# Nanobody side chains at a phosphatase interface

The target was a protein-tyrosine-phosphatase from Megasphaera: MIKVLFICHGNICRSPMAEFVFRKMVDEAGLSDSIEVASAATSDDEIWSGTGSPVYPPVERLLKEHGMDPKDKRAVRLTADDYDKYDYFVGMDDANLSDMKLTLNGDPQRKCSLLLDYTHHPRSVADPWYTRDFQKTWDDVDHGCRAFLEFLKKRHF

The starting nanobody, numbered sequentially along its chain, was: QLQLVESGGGLVQAGGSMRLSCAASRNTDGFWVGWHRQAPGKQRELVAKILEDFTDYADSVKGRFTISRDNTKNTVYLQMNSLKVEDTAVYYCAALDKIRHRFYWGQGTQVTVSS

All structures and binding effects described here were computed, and none was measured.

## The binder's CDR2 and CDR3

The first trial, K49->S/K98->F, was predicted to be strongly deleterious. In the starting binder, K49 in CDR2 lay against target W48. K98 in CDR3 formed a salt bridge with target E46, touched W129 and made a backbone hydrogen bond to Y130. The variant could not be placed reliably on the target, so its contacts were unknown. Losing positive charge near E46 may have mattered, but either mutation could have been responsible.

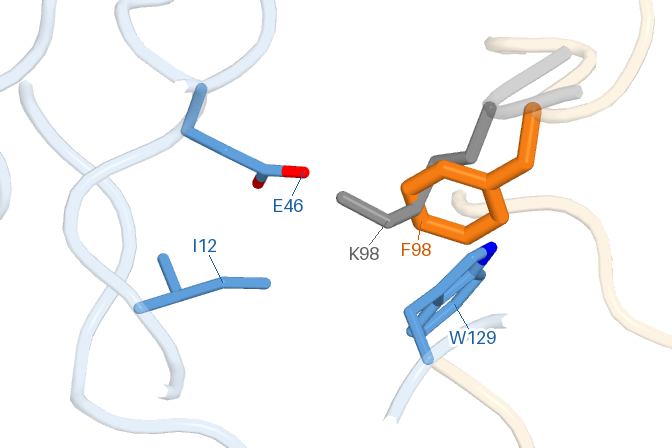
K98->F laid onto the earlier design's pose near target I12, E46 and W129, with the old side chain gray, the new one orange and target residues blue. Dashes in these pictures mark polar contacts in a single prediction; a bond that most other predictions lack is treated as absent in the text.

K98->L/R102->A also gave a much poorer predicted binder than the start, with no dependable pose. Binder R102 had made no lasting contact with the target, which put more suspicion on position 98: leucine could offer a nonpolar surface to target W129, but no charge to E46. An indirect role for R102 remained possible.

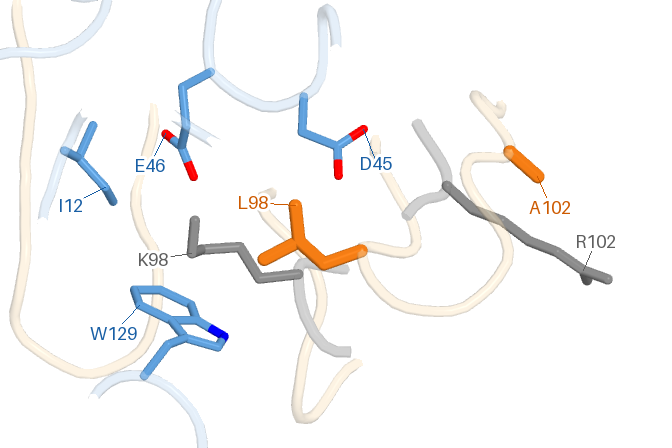
K98->L/R102->A with target I12, D45, E46 and W129.

For F54->N alone, the predicted effect was severely deleterious. This CDR2 phenylalanine had rested on target P54 and P57, whose proline rings make good partners for an aromatic face. The variant found no convincing position, plausibly because the small, polar asparagine could not cover that surface.

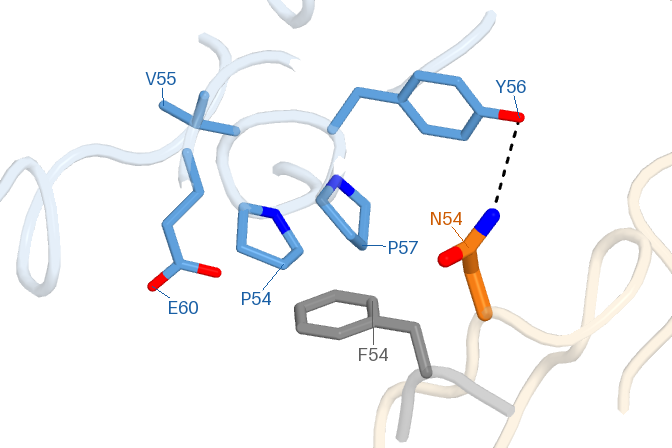
F54->N beside target P54, V55, Y56, P57 and E60.

H101->Y made the nanobody a far poorer predicted binder. In CDR3, H101 had fitted against target H9 and D45 and formed a hydrogen bond to D45. Tyrosine is also aromatic and can donate a hydrogen bond, but its polar group sits farther from the backbone. That extra reach may have spoiled the fit, though there was no reliable pose to confirm it.

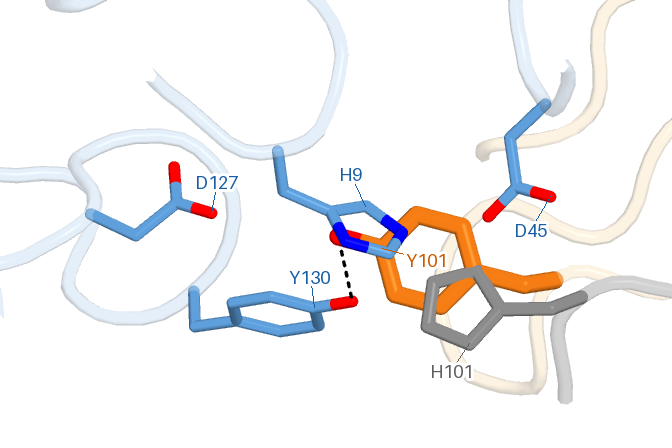
H101->Y among target H9, D45, D127 and Y130.

The pair L96->Y/K98->F was predicted to be highly deleterious, so the starting sequence remained the best design so far. Binder L96 had contacted target D45 and W48, and the variant's placement was uncertain. Tyrosine might have crowded these residues, while phenylalanine could not keep the salt bridge to target E46. The trial did not separate the two effects.

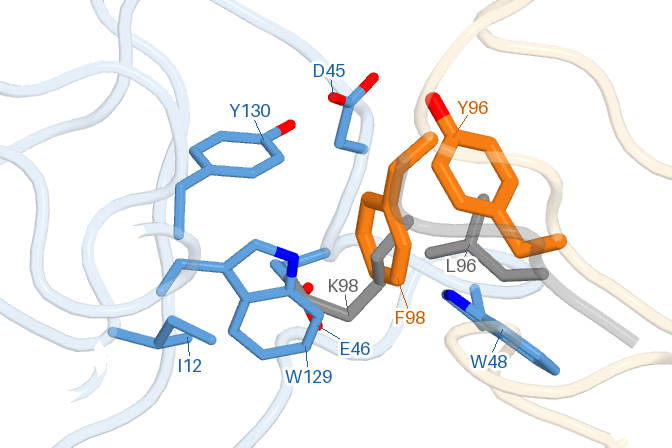
L96->Y/K98->F with target I12, D45, E46, W48, W129 and Y130.

## CDR1 and target W48

W32->S/V33->H was predicted to be beneficial, and both mutations were carried forward in the best design so far. Binder W32 had touched target E46 and W48 and hydrogen-bonded to E46. Serine kept only the W48 contact, but binder K49 gained a salt bridge to E46. Position 33 merely grazed W48 before and after. One reading is that removing the bulky tryptophan let a charged partner reach E46, although neither mutation was tested alone.

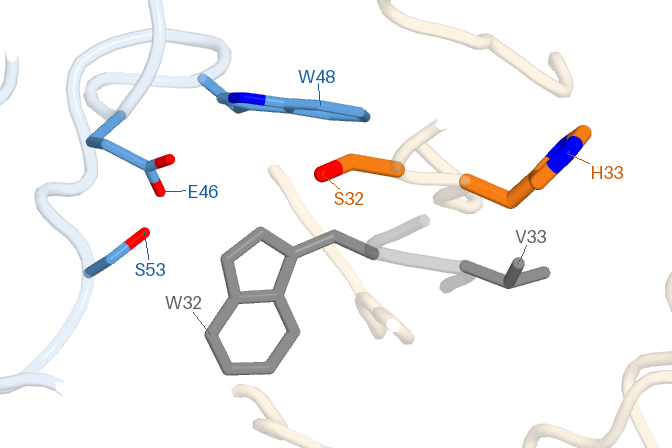
W32->S/V33->H near target E46, W48 and S53.

On this new background, G34->Y yielded a much poorer predicted binder. Binder G34 had only brushed target W48, and the tyrosine variant had no trustworthy pose. A glycine with little contact does not necessarily mark an empty pocket: its lack of a side chain may have been what left room for W48.

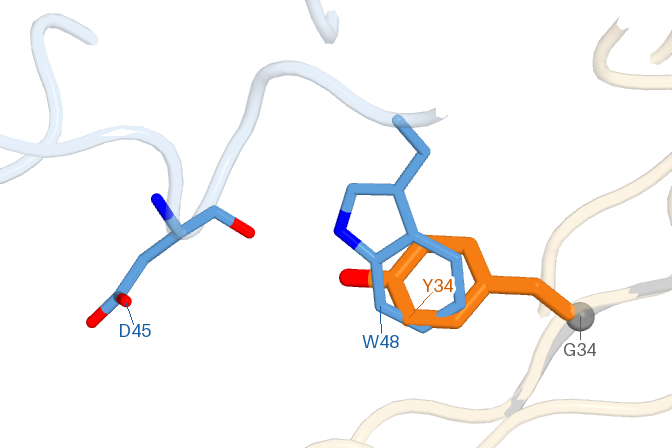
G34->Y laid onto the earlier design's pose beside target D45 and W48.

The next trial, H33->W/F103->N, was strongly deleterious in the prediction. Binder H33 had been at the fringe of target W48, whereas F103 in CDR3 had lain against both D45 and W48. No clear binding arrangement emerged. Lost aromatic packing at 103, added bulk at 33, or both could account for the result.

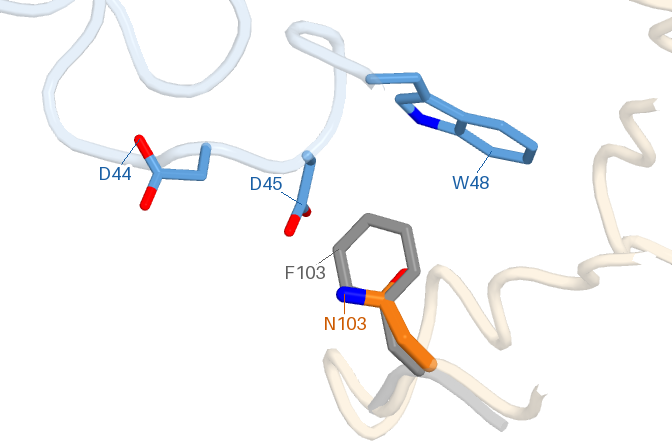
F103->N with target D44, D45 and W48.

## Binder position 54 and the target's prolines

With F54->L/F103->N, the design became a far poorer predicted binder. In the best design so far, F54 now lay on target Y56, P57 and P58, while F103 met D45 and W48. The variant, which could not be positioned with confidence, had given up an aromatic ring at each patch, so the loss could not be assigned to one site.

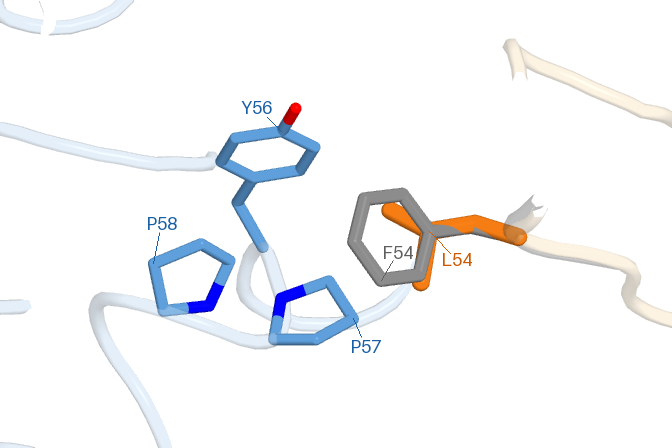
F54->L laid onto the earlier design's pose near target Y56, P57 and P58.

F54->V/F103->L was likewise predicted to be very deleterious, and no reliable complex emerged. Both replacements were hydrophobic, but smaller than the rings that had met the target's Y56 to P58 stretch and W48. This suggested that nonpolar character alone was insufficient at one or both positions.

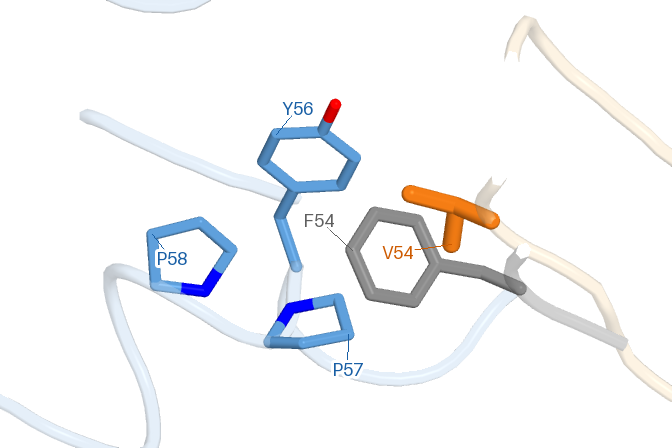
F54->V beside target Y56, P57 and P58.

F54->W produced a far better predicted binder and joined S32 and H33 in the best design so far. Tryptophan kept the contacts with target Y56 and P57, gave up P58, and reached I12, S53 and P54. Its larger ring system probably covered this largely nonpolar patch more completely. A salt bridge between binder E52 and target R132 disappeared, but the new packing apparently outweighed any cost.

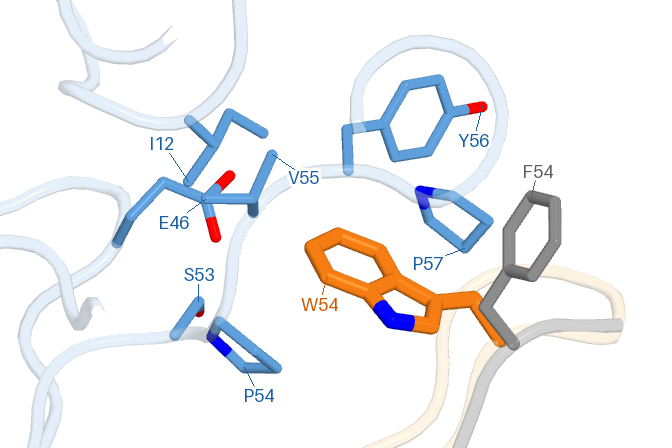
F54->W with target I12, E46, S53, P54, V55, Y56 and P57.

## CDR1 and CDR2 along the target's E46 to P58 stretch

K49->L was predicted to be sharply deleterious. By this stage binder K49 formed a salt bridge with target E46, leaned on W48 and hydrogen-bonded to S53. Lysine suits such a site because its hydrocarbon stem can lie along a ring while its charged tip meets polar partners. The leucine variant had no credible pose, most likely because it lacked that tip.

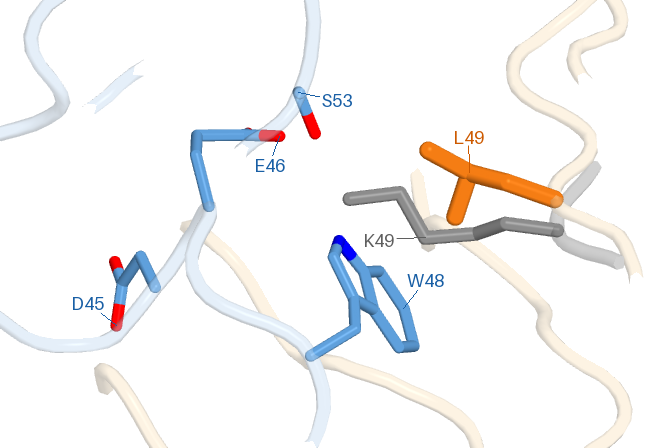
K49->L among target D45, E46, W48 and S53.

H33->V/W54->Y gave a much poorer predicted binder than the best design so far. Valine at 33 skimmed target W48 just as histidine had. Tyrosine at 54 lost target I12, S53 and P54 and settled on Y56, P57 and P58, as phenylalanine had earlier. The salt bridge from binder E52 to target R132 returned without rescuing the design. These contacts pointed to position 54 as the main cause, though a contribution from 33 could not be excluded.

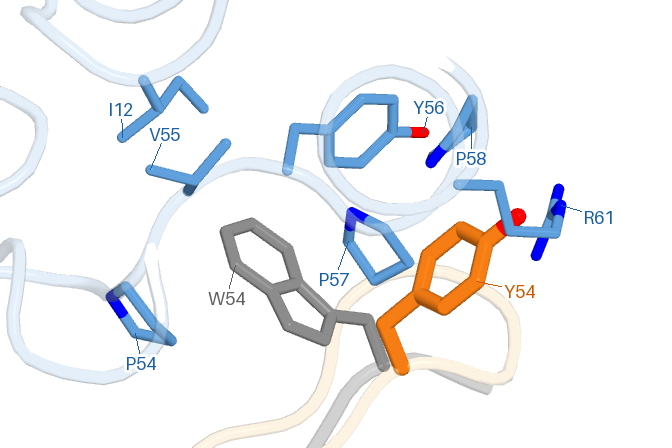
W54->Y with target I12, P54, V55, Y56, P57, P58 and R61.

The prediction for S32->L/K49->E was again strongly deleterious, and the variant's contacts could not be established. Binder S32 had touched target W48, and K49 had engaged E46, W48 and S53. Glutamate at 49 would be expected to repel E46, but the larger side chain at 32 could also have done harm.

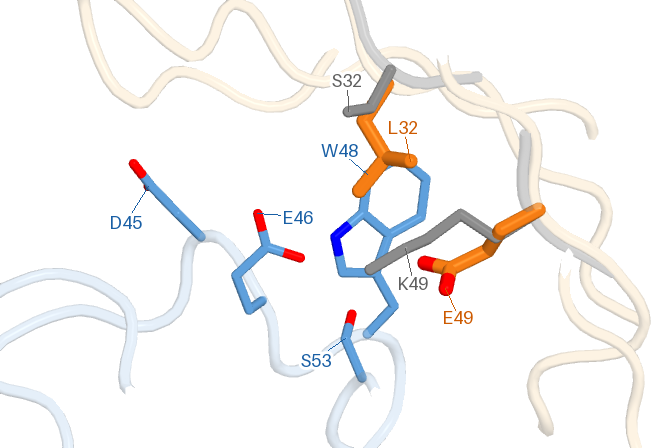
S32->L/K49->E laid onto the earlier design's pose near target D45, E46, W48 and S53.

A far poorer predicted binder also came from K49->Q/F103->W. Glutamine could in principle hydrogen-bond to target S53, but it could not replace the salt bridge to E46. Tryptophan might have been too large for the place F103 had held against target D45 and W48. With no dependable pose, both explanations remained tentative.

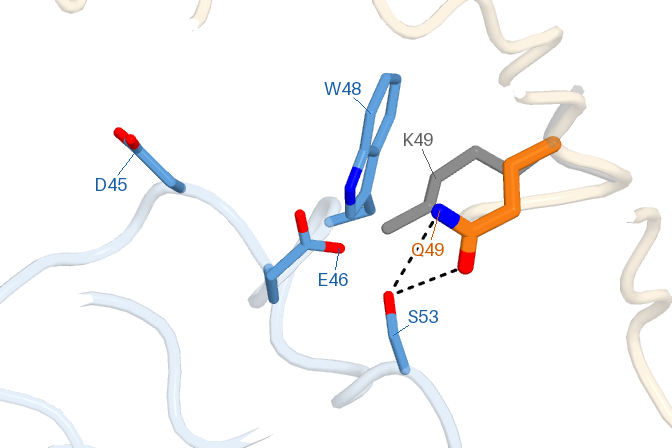
K49->Q beside target D45, E46, W48 and S53.

## CDR3 and CDR1 beside the target's acidic loop

K98->D/F103->M was predicted to be roughly neutral and was not carried forward. Binder K98 had paired with target E46 and touched W129. Aspartate lost the salt bridge but stayed against W129, gaining a hydrogen bond to it and a backbone hydrogen bond to Y130. Methionine at 103 kept target W48 and lost D45. The new hydrogen bonds may have offset the losses. At least in this combination, neither a positive charge at 98 nor a ring at 103 was required.

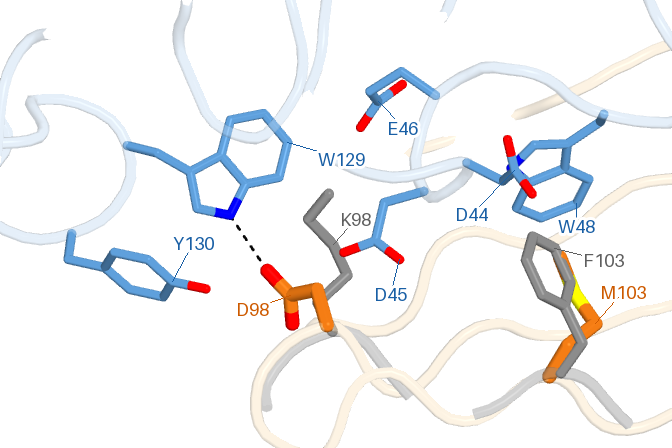
K98->D/F103->M with target D44, D45, E46, W48, W129 and Y130.

S32->L on its own was predicted to be highly deleterious. Serine had sat against target W48, whereas the leucine variant could not be placed reliably. Size alone was an incomplete explanation, since the start had accommodated tryptophan here. Leucine's branched shape or inability to hydrogen-bond may have been unsuitable near target E46. The result also meant that the earlier S32->L/K49->E loss could not be blamed on charge reversal alone.

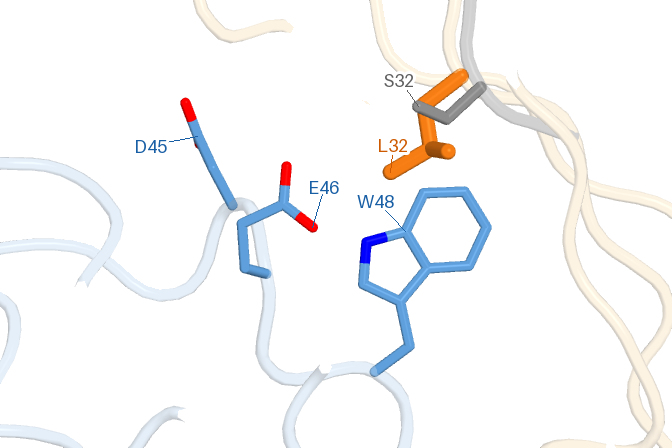
S32->L near target D45, E46 and W48.

## What this target wants from a binder

The best design overall carried W32->S/V33->H/F54->W. It was a far better predicted binder than the start, with an interface modelled at moderate confidence.

Its sequence was: QLQLVESGGGLVQAGGSMRLSCAASRNTDGFSHGWHRQAPGKQRELVAKILEDWTDYADSVKGRFTISRDNTKNTVYLQMNSLKVEDTAVYYCAALDKIRHRFYWGQGTQVTVSS

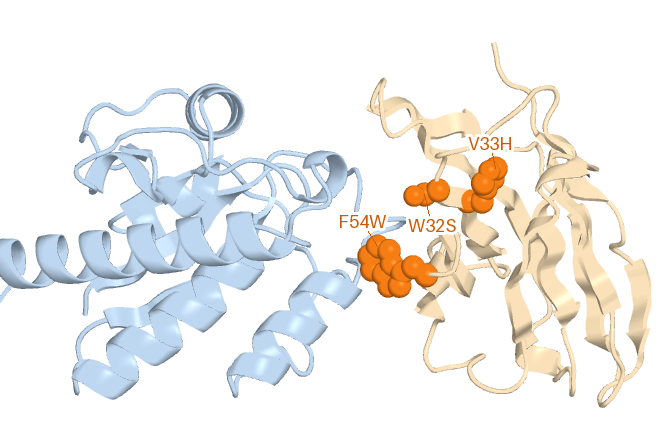
The whole final complex, with the target pale blue, the binder pale orange and the side chains changed by W32->S/V33->H/F54->W as orange spheres.

The predictions favored a binder that surrounded target W48, here with S32, K49, L96, F103 and the framework residues H36 and L46. The clearest gain came from tryptophan at binder position 54, spanning target I12, S53, P54, Y56 and P57. Lysine was preferred at 49, where it reached target E46 and S53, and histidine at 101, where it hydrogen-bonded to target H9 and D45. In CDR1, a small polar serine at 32 was favored together with histidine at 33, with glycine retained at 34.

Positions 98 and 103 allowed some freedom: lysine with phenylalanine fared about as well as aspartate with methionine. Other contacts were never tested by mutation, including binder L51 on target W129, the salt bridge from binder D56 to target R74, and the hydrogen bonds from binder H36 and R44 to target S49.

The predictions argued directly against leucine at 32 or 49, tyrosine at 34 or 101, and asparagine at 54. Evidence from paired mutations, which was less specific, also disfavored hydrophobic replacements at 98, other residues without a positive charge at 49, leucine, valine or tyrosine at 54, and asparagine, leucine or tryptophan at 103. Overall, they favored broad aromatic cover of the target's proline patch, close packing around W48, and well-placed polar partners for D45 and E46.